# A minibinder against a moss BTB domain protein

The target is a potassium channel tetramerisation-type BTB domain-containing protein from the moss Physcomitrium patens. Its site combines hydrophobic helix surfaces with a short stretch of strand and loops rich in basic residues. All structures and outcomes here are computed predictions, untested by experiment.

Target sequence: MGNCCCGCKKWNKHVRFNVGGAKFDTTFGTVTRRGKDRTNLLALMVTKRWCCRRRRGLKRLTTIYSNAETFIDRDGTHFRHILNWLRDGDGVVPELDAASYRALLKEAEYYRLDKMVKAIWEVLNPTMEYVAKN

Starting minibinder, 87 residues: SEEEDAAMFKKSMKKMMDAVAKGDMKKVSKLMDKVFDHFGLDDLKPLAHKIMNRKLKKIMKNMSKSQKKFAFYGAFGSMLDELAEND

Predicted structure:
Amino acid sequence: MGNCCCGCKKWNKHVRFNVGGAKFDTTFGTVTRRGKDRTNLLALMVTKRWCCRRRRGLKRLTTIYSNAETFIDRDGTHFRHILNWLRDGDGVVPELDAASYRALLKEAEYYRLDKMVKAIWEVLNPTMEYVAKN
Amino acid sequence: SEEEDAAMFKKSMKKMMDAVAKGDMKKVSKLMDKVFDHFGLDDLKPLAHKIMNRKLKKIMKNMSKSQKKFAFYGAFGSMLDELAEND
């Protein structure tokens, strides 16, 4: 029975990232926006990890996979802002200088956070409308 | 031992991710088979390949080499969950 049969507990599953040497801990719910964004790259990296009954070999492999820290070979300087966007939802970007916004914009594009990209781009270009790429 | 299993998996996963970035899907397939052999999951290989092929086609579109590595990593975990659901 356990947690693998109850969808509400999956949001609390621990997710660990190492972004260019900087370590971050978050949850499945945060990176997927509790199901509202399952297409960003961070959401695609994570999986629902079930405690369901498994064959011994499959259980062992899944445990090893689940315990692994995900290393991302990118600059981690602004990664907290990525996670805070995912935690807090649409509409608010951090107050940063222009160079930091451009760096954060690159990271948001990399992780395929289209709404965040739009929000940062509009801060950098207040008289223009963002046109999303196909 | 558990330590040997973890080391084998980490090494194989890194190689698979590098192979995905290069587009060498034959190497990915061989390495996945080695992992499944190591964990005694030979009978699940055909289903695992079917699941992985579907997931990679769906999510690899318009991705950089670096993004493909992470999409593969996530797809692998999702495949393990799907195998458990069909067990």

Target L58, L61, I64 and Y65 form a hydrophobic patch bordered by R55 and R60, and all four binder helices contribute to covering it. Binder helix 4 also reaches the target loop from T47 to W50 and a second patch around target L41, M45 and Y110. Each mutant is made from, and compared with, the best design so far, called the reference.

## The two hydrophobic patches

The binder is altered by F to N at position 70, and its predicted grip on the target tightens. In helix 4, the phenylalanine lies against target M45, F71, I72 and Y110. Asparagine keeps the M45 contact and hydrogen-bonds to Y110, while binder Y73 gains target T70. A small polar group may suit this spot beside a tyrosine better than a bulky ring. The mutation is kept.

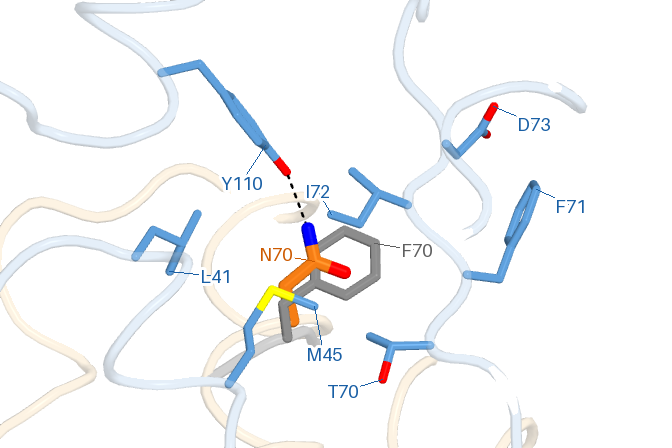
F to N at position 70, with the old side chain gray, the new one orange and target residues, including M45, F71, I72 and Y110, blue. Each close-up shows one of several predicted models, with close polar atoms joined by dashes; the text follows the consensus of the predictions, so the two can differ.

In terms of predicted binding, L to I at position 80 improves on the reference. This helix 4 residue retains target L61 and Y65 and adds W50, which binder D81 now also meets. Isoleucine's earlier branch point may fit better between the target's helix and loop. The mutation is carried forward.

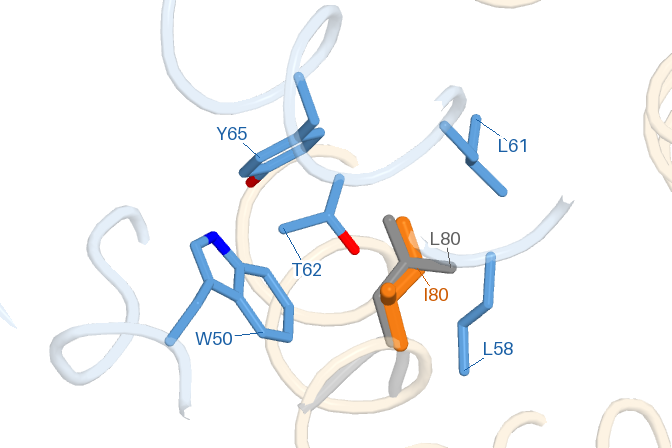
L to I at position 80, with target W50, L61 and Y65.

Under F to I at position 39, modelled binding is better. This helix 2 side chain moves from target R60 and L61 to G57, and binder F36 takes up contact with L61. A compact aliphatic group plausibly sits well over the target's glycine. This mutant becomes the reference.

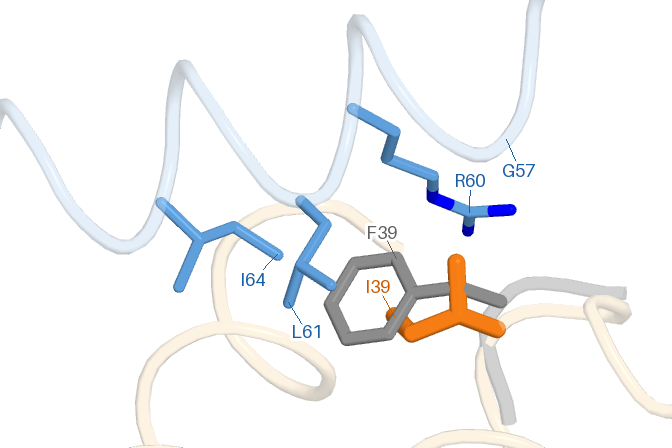
F to I at position 39, with target G57, R60 and L61.

## The face of helix 4 and the surrounding positions

Evaluating G to A at position 74 suggests much poorer binding. The helix 4 glycine grazes target L44, M45, T47 and Y65, whereas the mutant cannot be placed reliably on the target. A side chain here may obstruct the helix's close approach. Glycine stays.

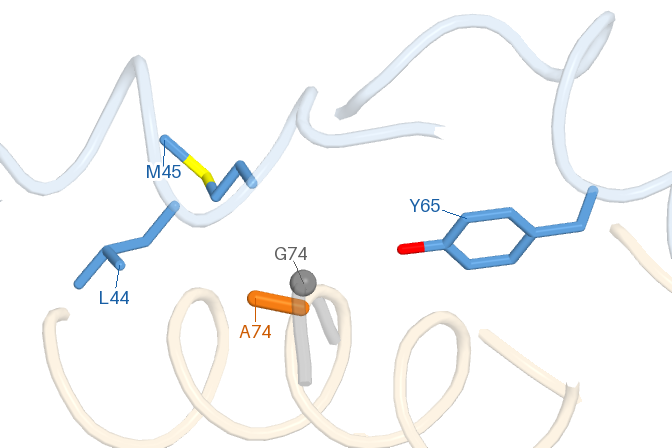
G to A at position 74, with target L44, M45 and Y65.

Checked computationally, K to Q at position 61 looks like a downgrade. The lysine, in a binder loop, only brushes target R112, and glutamine finds no lasting partner. So faint a contact does not readily explain the loss. Lysine is retained.

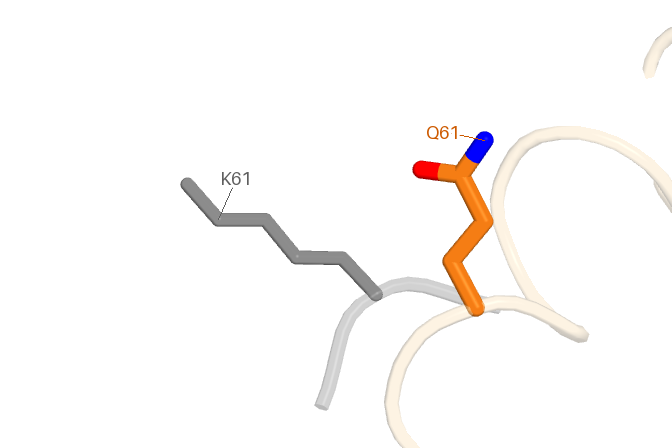
K to Q at position 61, with no target residue close enough to draw.

The mutant with K to D at position 10 is predicted to bind better than the reference. Neither residue, in helix 1, holds a contact with the target. Elsewhere, binder D5, A6 and I39 settle against target R60, I64 and L61 respectively, while binder F36 loses target L61 and binder I80 loses target T62 and Y65. The benefit seems indirect, perhaps because a more negative binder suits this basic site. The mutation is kept.

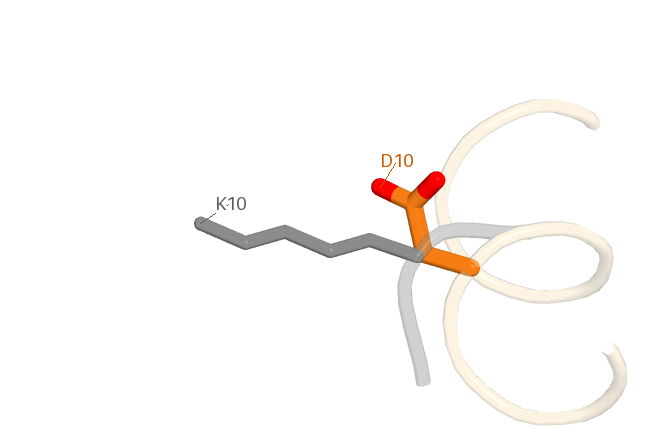
K to D at position 10, with no target residue near enough to show.

Changing L to S at position 41 greatly loosens the binder's predicted grip. The helix 3 leucine covers target G57 and L58, while serine only skims R55 and G57. The likely cost is lost hydrophobic burial, and the mutation is dropped.

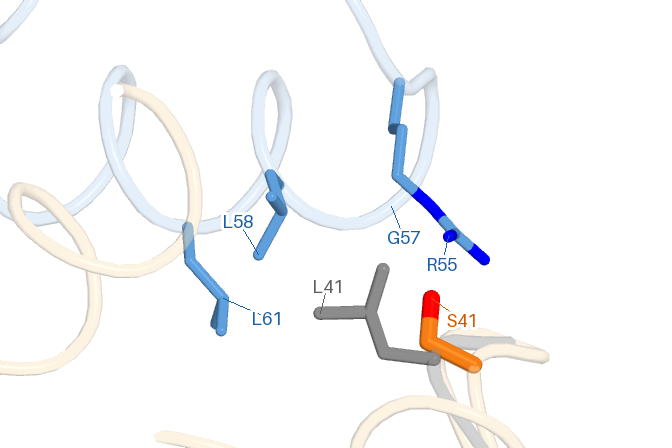
L to S at binder position 41, with target R55, G57 and L58.

For computed binding, G to K at position 74 is a large step backward. Glycine's light contacts with target L44, M45 and T47 give way to a glancing one between lysine and target Y65, and the binder shifts on the target. The original placement apparently accommodates a side chain poorly here. The reference stands.

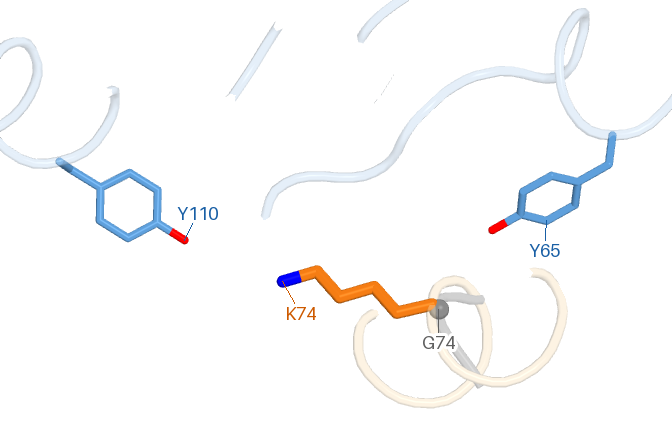
G to K at position 74, with the old binder laid onto the new pose beside target Y65 and Y110.

## The charged rim and nearby helix 4 positions

With E to R at position 2, binding is expected to be far worse. The helix 1 glutamate rests against target R60, but arginine makes no stable contact, and binder D5 and A6 lose their packing against target R60 and I64. Repulsion between the arginines is a plausible cause. Glutamate stays.

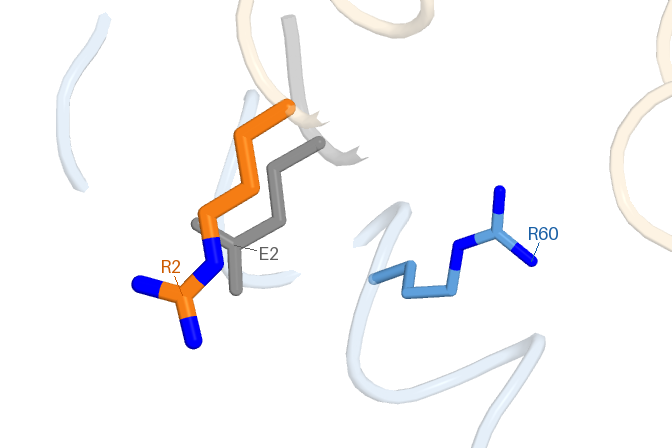
E to R at position 2, with target R60.

Modelling D to M at position 81 suggests poorer binding. In helix 4, aspartate hydrogen-bonds to the backbone of target K48 and touches W50. Methionine spreads over target T47, R49, W50 and T62, but the hydrogen bond disappears, as does the salt bridge from binder E85 to target K48. Broader packing apparently cannot replace polar pairing with this loop, and the mutant is set aside.

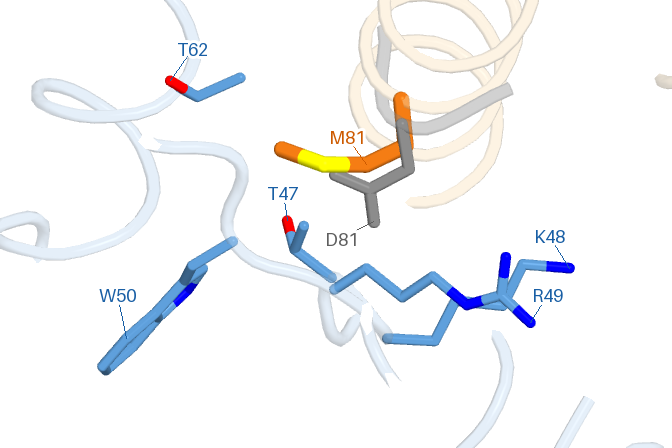
D to M at position 81, with target T47, K48, R49, W50 and T62.

In silico, G to F at position 77 looks like a major downgrade. The helix 4 glycine makes a backbone hydrogen bond to target Y65. Phenylalanine instead leans on that tyrosine, while binder F9 and F76 lose contact with it, suggesting that the new ring crowds them out. Glycine is retained.

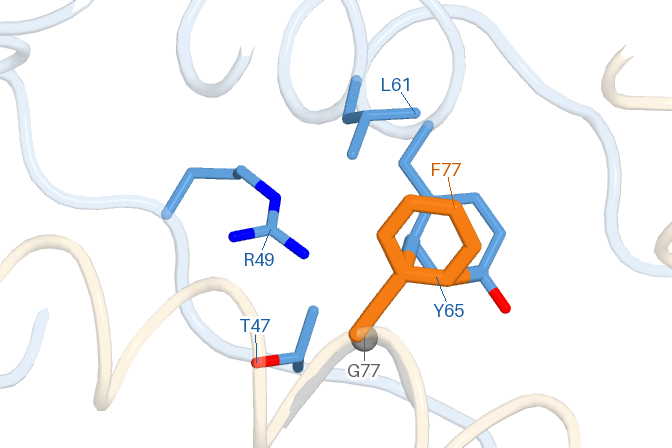
G to F at position 77, with target T47, R49, L61 and Y65.

The mutant with A to E at position 71 is a worse predicted binder than the reference. The helix 4 alanine lightly contacts target L41 and L44, whereas glutamate forms a salt bridge with target R112, and the contacts of binder helix 1 rearrange. Placing a charge beside the leucines may cost more than the bridge returns. Alanine stays.

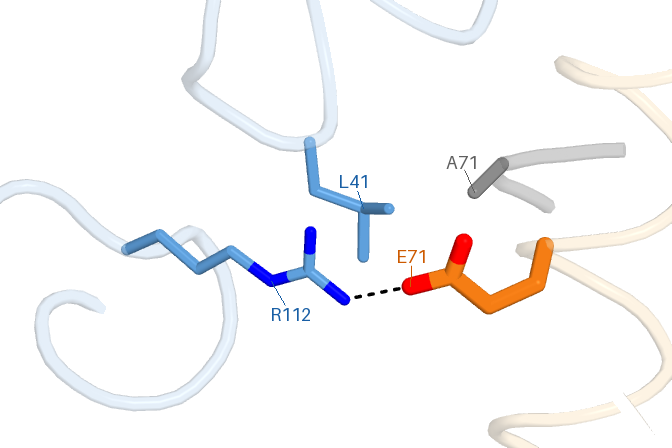
A to E at position 71, with target L41 and R112.

## Around target L61 and Y65

Altering the binder by Y to I at position 73 sharply loosens its modelled grip. Both residues, in helix 4, touch target Y65 and make a backbone hydrogen bond to it. However, binder G77 loses its own bond to that tyrosine, and binder A6 and I39 lose target I64 and L61. The aromatic ring may help seat the wider interface. The mutation is discarded.

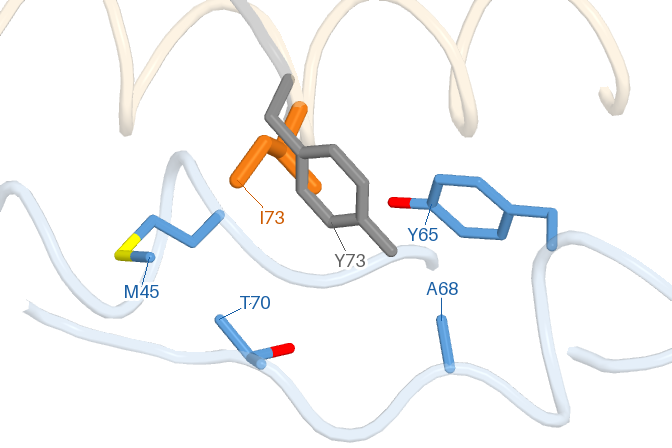
Y to I at position 73, with target M45, Y65, A68 and T70.

In predicted binding, Y to M at position 73 falls far behind the reference. Methionine preserves this position's interactions with target Y65 and adds T70, yet binder G77 again loses its hydrogen bond and binder A6 its contact. Hydrophobic character alone seems unable to stand in for tyrosine, which is retained.

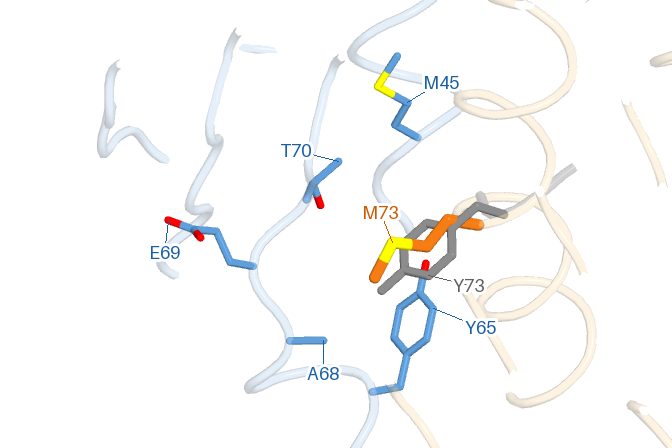
Y to M at position 73, with target M45, Y65 and T70.

Under I to F at position 80, computed binding is much worse. The ring keeps isoleucine's contact with target L61 and adds L58, but binder E2 and A6 lose target R60 and I64. Extra bulk may disturb how the binder's helices lie together on the patch. Isoleucine stays.

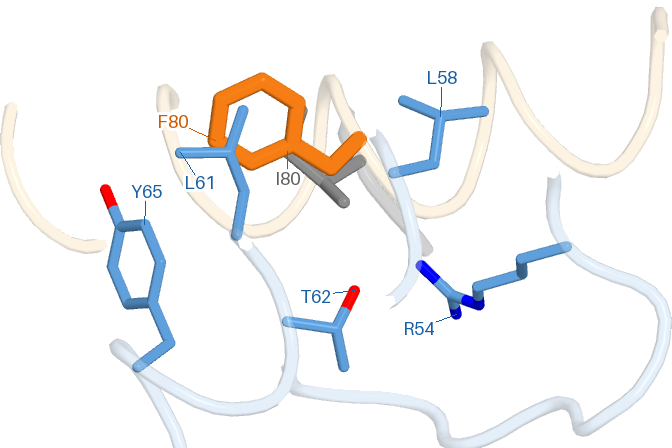
I to F at position 80, with target L58, L61 and Y65.

Evaluating I to G at position 39 points to poorer predicted binding. Isoleucine covers target G57 and L61, while glycine scarcely reaches G57. Removing the side chain probably sacrifices hydrophobic packing and may also destabilize binder helix 2. The reference is unchanged.

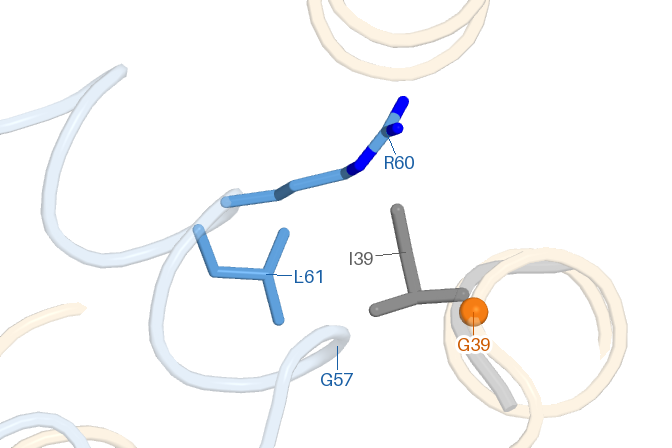
I to G at position 39, with target G57, R60 and L61.

Checked in the model, F to L at position 9 appears to weaken binding. From helix 1, phenylalanine spans target L61, I64 and Y65. Leucine holds L61 and I64 but seems too short to reach Y65, and it is not adopted.

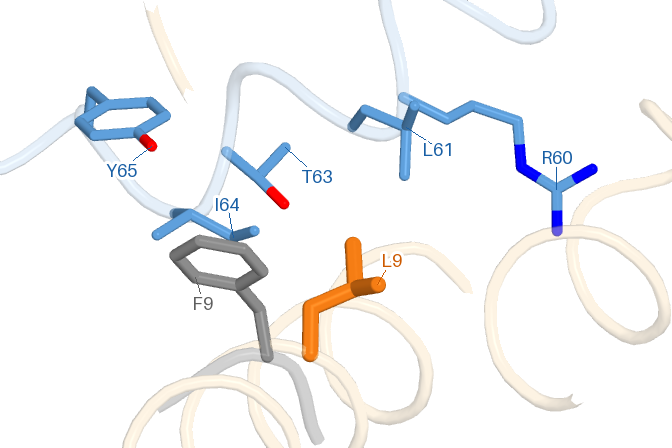
F to L at position 9, with target L61, I64 and Y65.

## Around target M45 and Y110

The mutant with G to L at position 74 is predicted to bind less well than the reference. Leucine presses against target M45, where glycine only grazes L44, M45 and T47, and the contacts of binder helix 1 rearrange. The penalty is milder than with alanine or lysine, so size alone does not explain this position; the new packing may partly compensate. Glycine stays.

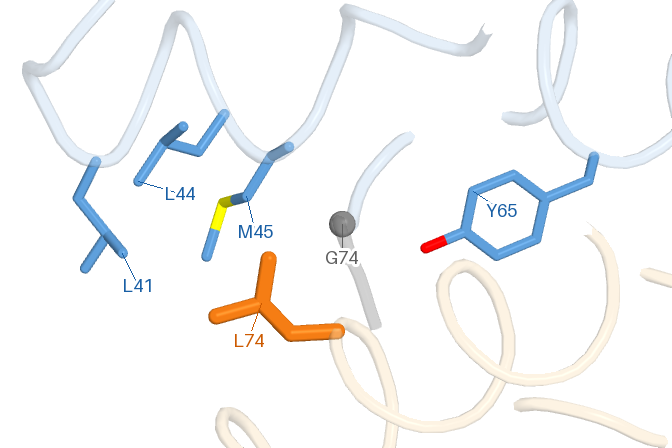
G to L at position 74, with target L41, L44, M45 and Y65.

The binder is altered by Q to R at position 67, and its predicted grip is greatly loosened. The helix 4 glutamine lies against target L41 and Y110 and hydrogen-bonds to the Y110 backbone. Arginine holds no steady contact, and the binder shifts, suggesting that glutamine anchors this end of the helix. The mutation is dropped.

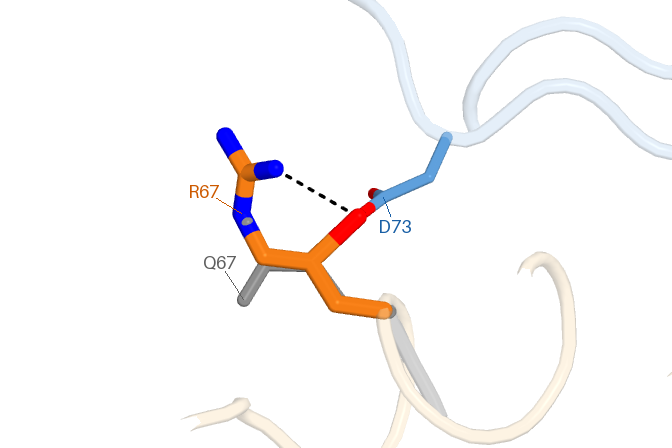
Q to R at position 67, with the old binder laid onto the new pose beside target D73.

## The whole interface

The best design combines F to N at position 70, L to I at position 80, F to I at position 39 and K to D at position 10. It is predicted to bind far better than the starting design, with moderate confidence in the modelled interface.

Final sequence: SEEEDAAMFDKSMKKMMDAVAKGDMKKVSKLMDKVFDHIGLDDLKPLAHKIMNRKLKKIMKNMSKSQKKNAFYGAFGSMIDELAEND

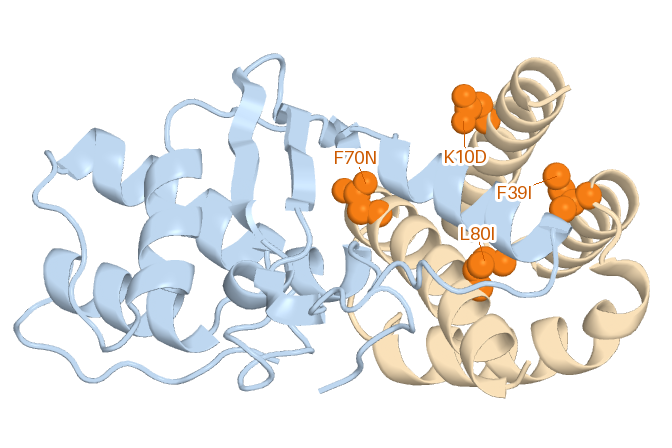
The final complex, with the target pale blue, the binder pale orange and side chains that differ from the start as orange spheres.

The predictions favor closely fitted hydrophobic cover for the target surface from G57 to Y65. On the binder, that means aromatic residues at F9 and Y73 and branched aliphatic ones at I39, L41 and I80. Phenylalanine does worse at positions 39 and 80, as do very small residues at 39 and 41. Near target Y110, the predictions favor the neutral, hydrogen-bonding amides of binder Q67 and N70.

Around the basic rim, they favor acidic binder residues: E2 and D5 beside target R60, and D81 and E85 beside target K48 and W50. Binder D10 and K61 are also preferred over the alternatives tried, for less clear reasons. Along helix 4, binder A71, G74 and G77 are best left small. The changes to avoid are added bulk on that face, positive charge opposite target R60, and extra local packing gained at the expense of hydrogen bonds or contacts elsewhere.